The target is the XisI protein from Bacteroidota: MEKIKQYQQIIASTLKEYATSNVPGMEDEVLLDFENNHFQLVTVGWNDGKYLFLPLFHLDIKPDGKIWLMVNNTDVRIAEVLVTKGVPRMDIVLGFQPQAIREYSDYAAA

The starting binder is a nanobody: QVQLQESGGGLVQAGGSLRLSCAASGNLSSIIMMGWYRQAPGKEREFVAAIILEDFTVYADSVKGRFTISRDNAKNTVYLQMNSLKPEDTAVYYCASMLGRYWGQGTQVTVSS

Co-folded model of the target and the binder:
Amino acid sequence: MEKIKQYQQIIASTLKEYATSNVPGMEDEVLLDFENNHFQLVTVGWNDGKYLFLPLFHLDIKPDGKIWLMVNNTDVRIAEVLVTKGVPRMDIVLGFQPQAIREYSDYAAA
Amino acid sequence: QVQLQESGGGLVQAGGSLRLSCAASGNLSSIIMMGWYRQAPGKEREFVAAIILEDFTVYADSVKGRFTISRDNAKNTVYLQMNSLKPEDTAVYYCASMLGRYWGQGTQVTVSS
Repeated sequence: MEKIKQYQQIIASTLKEYATSNVPGMEDEVLLDFENNHFQLVTVGWNDGKYLFLPLFHLDIKPDGKIWLMVNNTDVRIAEVLVTKGVPRMDIVLGFQPQAIREYSDYAAA
Repeated sequence: QVQLQESGGGLVQAGGSLRLSCAASGNLSSIIMMGWYRQAPGKEREFVAAIILEDFTVYADSVKGRFTISRDNAKNTVYLQMNSLKPEDTAVYYCASMLGRYWGQGTQVTVSS
């Protein structure tokens, strides 16, 4: 339980770090659901009559305390960022990959 | 780690054209948000253009209609086609990931009157 709260804070601070809103017309929004352990950074907005809604990161903390990286649509190696902030590699799952592929990564398979 | 290297700058007369290239050392297809910035002497770095996903493009008002950003993931390259160049476009042009984590070293564009 203390581990889950620690991971919530690490994830929240990490997503806020990447919410730069540096593209005109686009807003980077940090969505934090501490009750259900869903965390997202999204870029959303209008430019020249075109609309974009694009999740940049989506992370879940599962009941066993592991962090599942469900979306990474960026050039940031966010799993390694979490490791540098104190999350053990075996508490991170690359959830956007099929389980067979996760067996070959440096992170947990499940 | 992605490394970015700009090329294609140079000296051109007003009204001319240049095509800048940004070569990535990593897998560009995993980088959804790419952009170009520029910095003129004595001025702050300013946004020029961005491409998000394959074809969601954003331009600064000062270049809209004259510049076109595009990407070719098979060649790991982002392009900036610059047409109808003006002396005020003179600057060092930088390619960057739009989360700001990777920047190129810059390429000089000089537009003579």

The site on XisI spans strands bearing Asn47, Leu52, Leu54 and Leu56, a loop carrying Asn22, Val23 and Pro24, and a polar loop carrying Asn73, Thr74 and Asp75. Residues are numbered sequentially along each chain, without an antibody numbering scheme. All structures and binding outcomes here are computed, and none comes from an experiment.

## Mutant 1

Q: What does Met98Thr do in the binder's CDR3?

A: Predicted affinity is about the same, so methionine stays. Met98 lies against target Asn22 and Val23, with a backbone hydrogen bond to Asn22. Threonine makes no lasting contact, but binder Tyr37 and Phe47 pick up those partners, perhaps compensating.

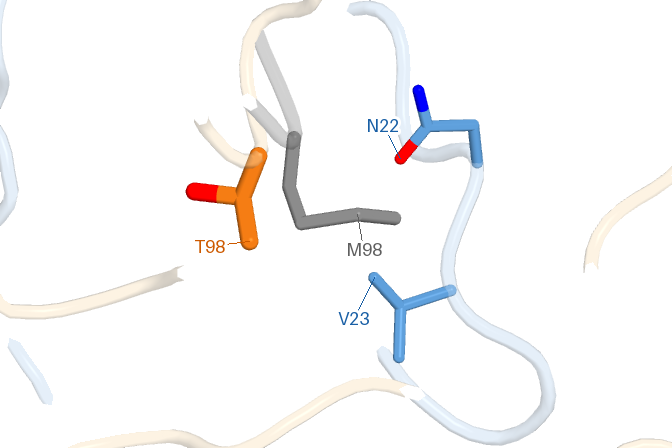
Met98Thr beside target Asn22 and Val23, with the old side chain gray, the new one orange and target residues blue. Throughout, dashed lines are the polar contacts of just the one model drawn; only those that persist from model to model count as bonds in the text.

## Mutant 2

Q: How does Asp55Trp fare in CDR2?

A: Predicted binding hardly changes, and the substitution is dropped. Aspartate grazes target Lys50, whereas tryptophan rests against it, an added contact that apparently counts for little.

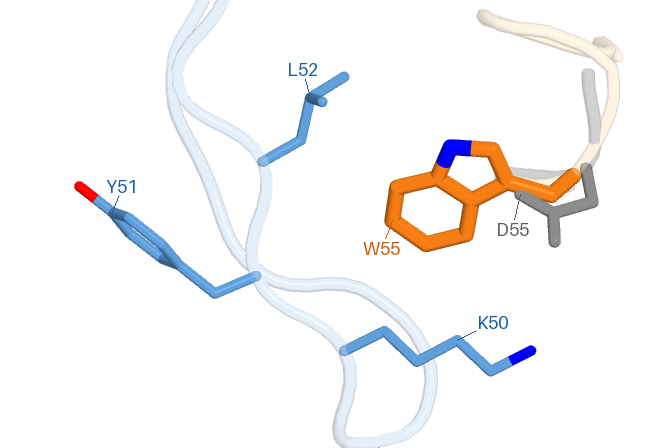
Asp55Trp with target Lys50, Tyr51 and Leu52.

## Mutant 3

Q: What if Ser30Gly removes a CDR1 side chain?

A: The mutant is a comparable predicted binder, so serine remains. Its faint contacts with target Thr74 and Asp75 disappear, as does binder Ile31's packing against Asp75, at no evident cost.

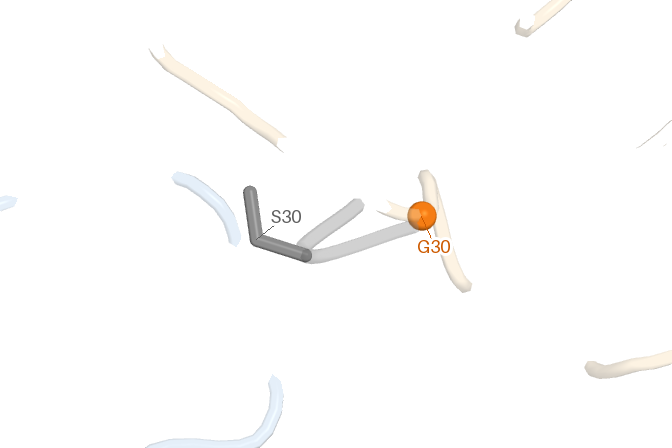
Ser30Gly, with no target residue near enough to draw.

## Mutant 4

Q: What follows from Ala50Tyr in CDR2?

A: It is predicted to diminish binding and is discarded. Alanine's methyl group sits against target Val23, where a large ring may not fit. The mutant cannot be placed reliably on the target, so that remains an inference.

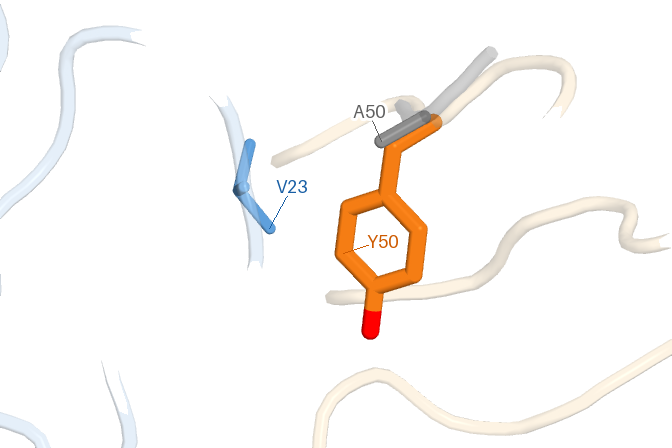
Ala50Tyr beside target Val23.

## Mutant 5

Q: Does adding a charge to CDR3 with Ser97Arg matter?

A: Predicted affinity holds level, and serine is retained. A salt bridge replaces its hydrogen bond to target Asp75. Binder Leu99 gains contact with target Tyr18 while binder Tyr102 leaves Asp75, and these exchanges may balance.

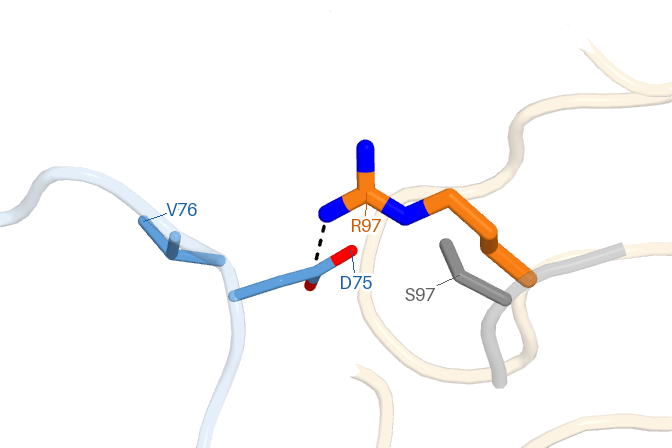
Ser97Arg with target Asp75 and Val76.

## Mutant 6

Q: What comes of Ile32Tyr in CDR1?

A: Predicted binding is essentially unchanged, so the working design is still the starting sequence. Tyrosine keeps isoleucine's contact with target Asn73 and also reaches Thr74, but binder Ile31 slips off target Asp75.

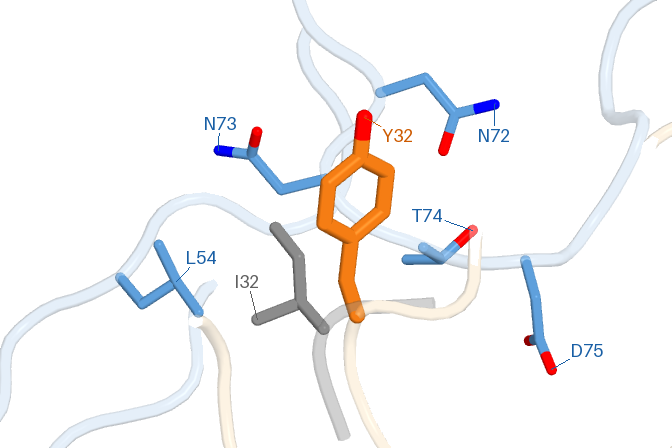
Ile32Tyr near target Leu54, Asn73, Thr74 and Asp75.

## Mutant 7

Q: How about Ser30Lys, also in CDR1?

A: This is a better predicted binder and becomes the working design. Lysine, like serine, only brushes target Thr74 and Asp75, so the contacts do not explain the gain. Longer-range attraction to the negative Asp75 is one possibility.

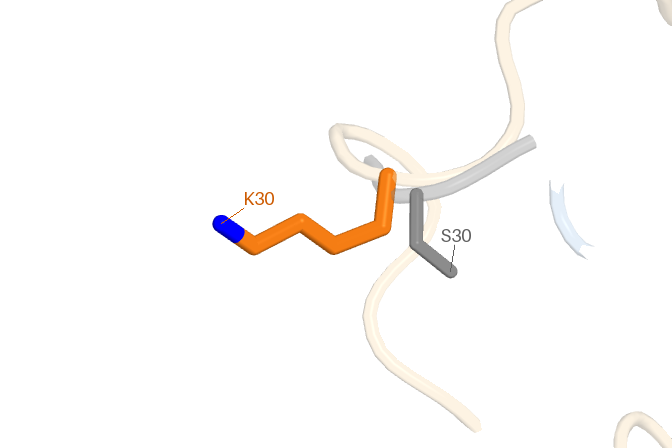
Ser30Lys, with no target residue close enough to show.

## Mutant 8

Q: What happens when Leu53Phe puts a ring in CDR2?

A: Predicted affinity is lower, and leucine stays. Both side chains meet target Leu54, but binder Ile32 now loses its contact there, and binder Lys64 loses its salt bridge to target Asp48. The ring may nudge the binder out of position.

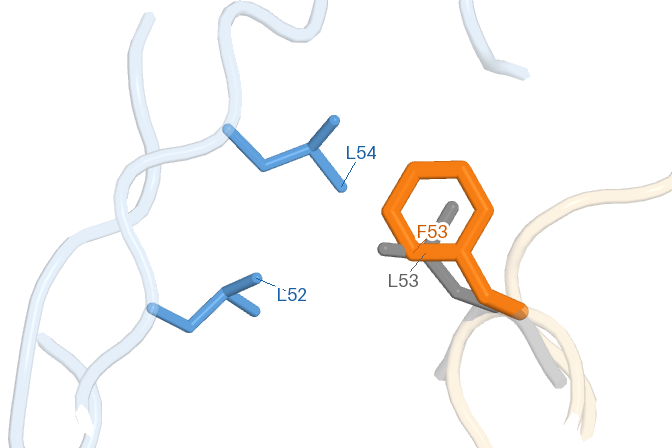
Leu53Phe with target Leu52 and Leu54.

## Mutant 9

Q: What does one extra carbon do in CDR2, with Val58Ile?

A: It gives a poorer predicted binder, which is set aside. Isoleucine retains valine's contacts with target Val23, Pro24 and Asn47, but the salt bridge from binder Lys64 to target Asp48 goes. Space here may be tight.

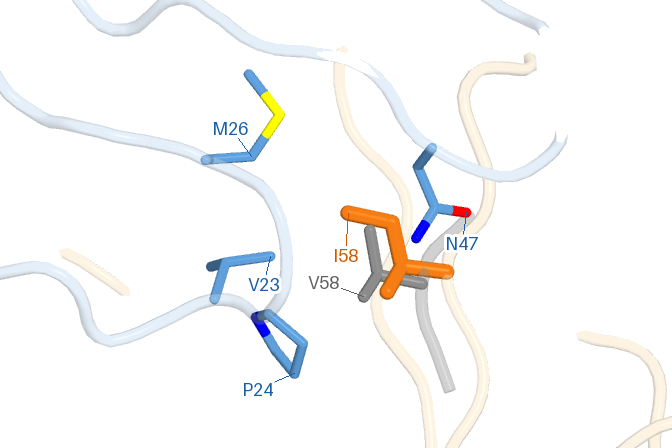
Val58Ile among target Val23, Pro24, Met26 and Asn47.

## Mutant 10

Q: Where does Phe56Val in CDR2 lead?

A: Predicted affinity is far lower, so phenylalanine remains. Its ring nestles among target Met26, Asn47, Lys50, Tyr51 and Leu52. The mutant yields no trustworthy bound structure, but valine is probably too small to span this patch.

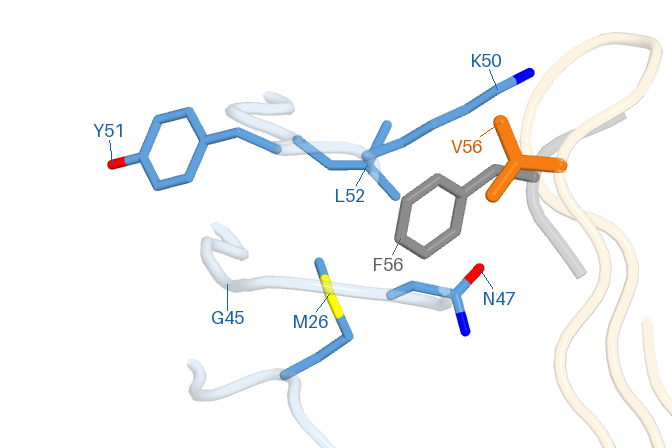
Phe56Val with target Met26, Asn47, Lys50, Tyr51 and Leu52.

## Mutant 11

Q: And Val58Trp, in the same loop?

A: It is predicted to diminish binding sharply and is dropped. Tryptophan keeps target Val23 and Asn47 but trades Pro24 for Met26, Trp46 and Leu52. Binder Phe47 gains target Val23, while binder Phe56 and Ile32 lose target Met26 and Leu54, respectively. The bulky ring seems to intrude on Phe56's patch.

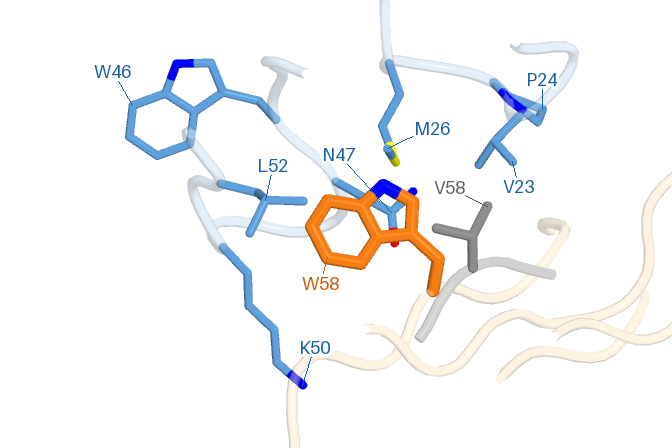
Val58Trp among target Val23, Pro24, Met26, Trp46, Asn47 and Leu52.

## Mutant 12

Q: What is the effect of Met33Arg in CDR1?

A: It is predicted to boost binding and joins Lys30 in the working design. Methionine only skims target Thr43 and Leu56. Arginine hydrogen-bonds to target Asn22 and Thr43, lies against Val23 and forms a salt bridge with Asp28. Its long chain and charged tip appear to engage polar groups that methionine leaves unused.

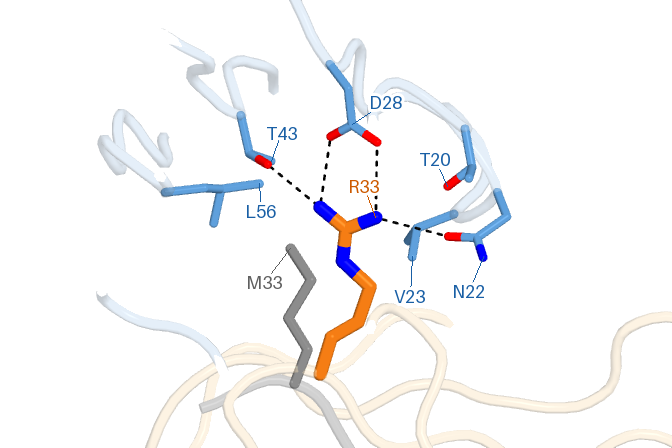
Met33Arg with target Asn22, Val23, Asp28, Thr43 and Leu56.

## Mutant 13

Q: How does Gly100Tyr play out in CDR3?

A: The mutant is a much poorer predicted binder, so glycine stays. Its backbone hydrogen bond to target Asp75 is lost, and tyrosine finds no stable partner. Despite new contacts elsewhere, binder Arg33, Ile52 and Leu99 lose their links to target Asn22, Val23 and Leu56, respectively. The loop may need glycine's small size or flexibility.

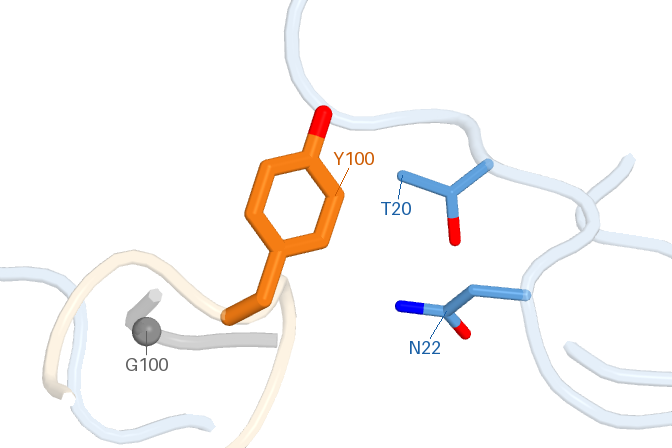
Gly100Tyr near target Thr20 and Asn22, with the old binder laid onto the new pose.

## Mutant 14

Q: What if Ile32Asn makes this CDR1 position polar?

A: Predicted affinity is higher, and Asn32 enters the working design. Isoleucine's packing against target Leu54 and Asn73 gives way to a hydrogen bond with the Asn73 backbone. Since tyrosine makes no difference in the earlier design, a well-placed amide seems more useful here than bulk.

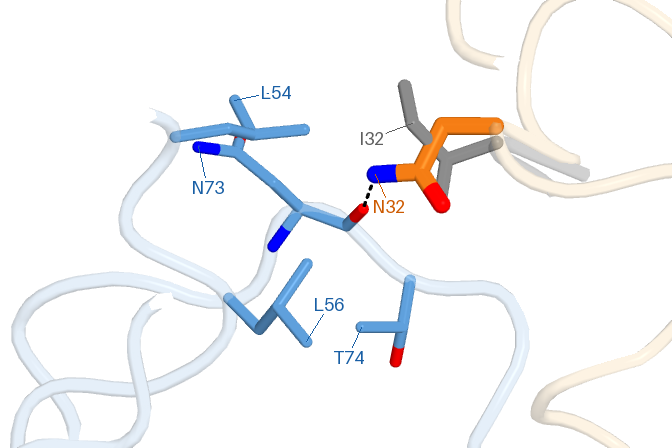
Ile32Asn with target Leu54, Leu56, Asn73 and Thr74.

## Mutant 15

Q: What does Leu99Tyr bring to CDR3?

A: Predicted affinity is much lower, and leucine is kept. Leucine touches both Leu56 and Thr74 of the target, tyrosine only Leu56. Binder Ile52 also leaves target Val23, and binder Met98 loses its hydrogen bond to target Asn22. The longer, flat side chain may unsettle the surrounding fit.

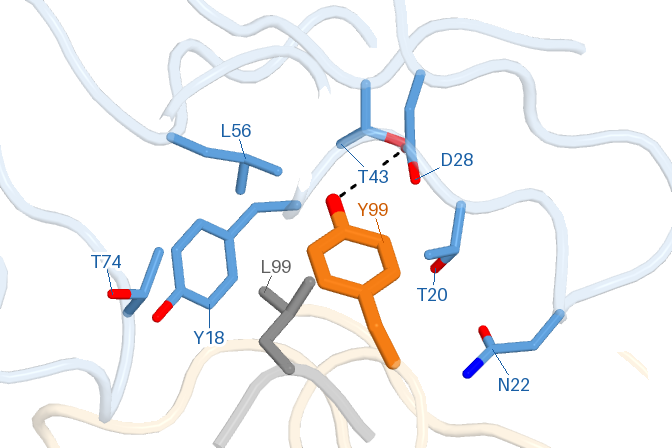
Leu99Tyr near target Tyr18, Asn22, Leu56 and Thr74.

## Mutant 16

Q: Does moving a branch matter, as in CDR2's Leu53Ile?

A: The substitution is predicted to diminish binding and is not kept. Both isomers rest on target Leu54, so the contacts offer no explanation. Together with the phenylalanine result, this suggests a preference for leucine's shape.

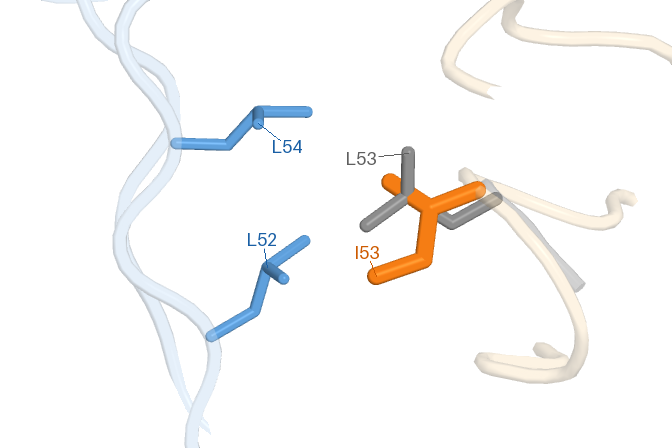
Leu53Ile beside target Leu52 and Leu54.

## Mutant 17

Q: How does Phe56Leu in CDR2 compare with the working design?

A: It is a far poorer predicted binder and is discarded. Leucine still reaches target Met26, Lys50 and Leu52 but misses Asn47 and Tyr51, and binder Met98's hydrogen bond to target Asn22 breaks. As with valine, a smaller hydrophobic group seems unable to replace the broad ring.

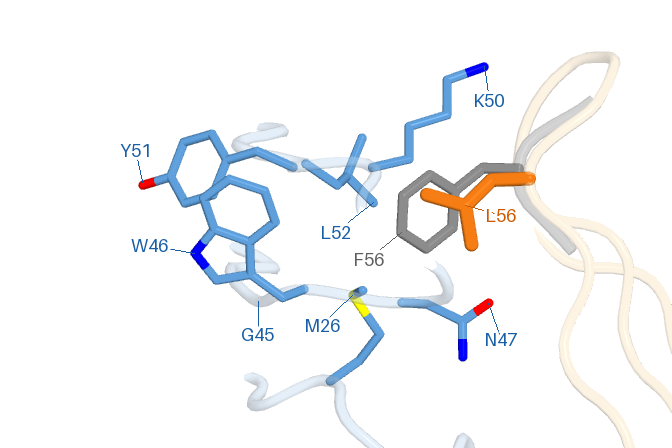
Phe56Leu among target Met26, Asn47, Lys50, Tyr51 and Leu52.

## What XisI wants from a binder

The best design carries Ser30Lys, Ile32Asn and Met33Arg, and is a far better predicted binder than the start: QVQLQESGGGLVQAGGSLRLSCAASGNLSKINRMGWYRQAPGKEREFVAAIILEDFTVYADSVKGRFTISRDNAKNTVYLQMNSLKPEDTAVYYCASMLGRYWGQGTQVTVSS

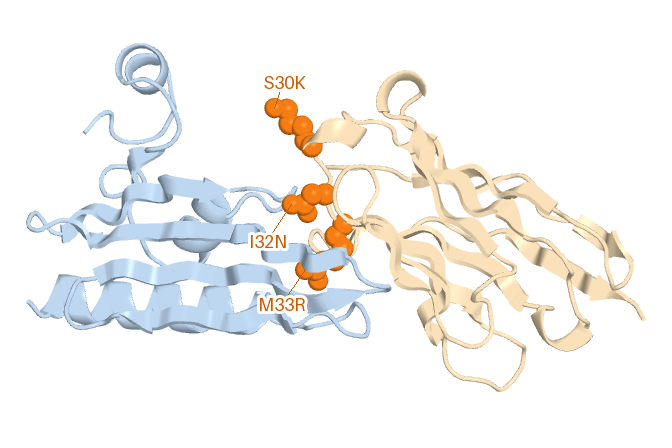
The final complex, with the target pale blue, the binder pale orange and the side chains that differ from the start as orange spheres.

In CDR1, the predictions favor polar side chains: arginine at 33 to reach target Asp28, Asn22 and Thr43, and asparagine at 32 to meet the backbone of target Asn73. They also favor lysine at 30, for less clear reasons.

In CDR2 and CDR3, they favor closely fitted hydrophobic residues. Binder Phe56 spreads its ring between target Met26 and Tyr51, compact Ala50 and Val58 sit on target Val23, and binder Leu53 and Leu99 meet target Leu54 and Leu56, respectively. Binder Gly100 offers its backbone to target Asp75.

The predictions argue against shrinking binder residue 56, reshaping 53, or adding bulk at 50, 58, 99 or 100. Extra contact alone, as with tryptophan at 55 or tyrosine at 32, brings no predicted gain.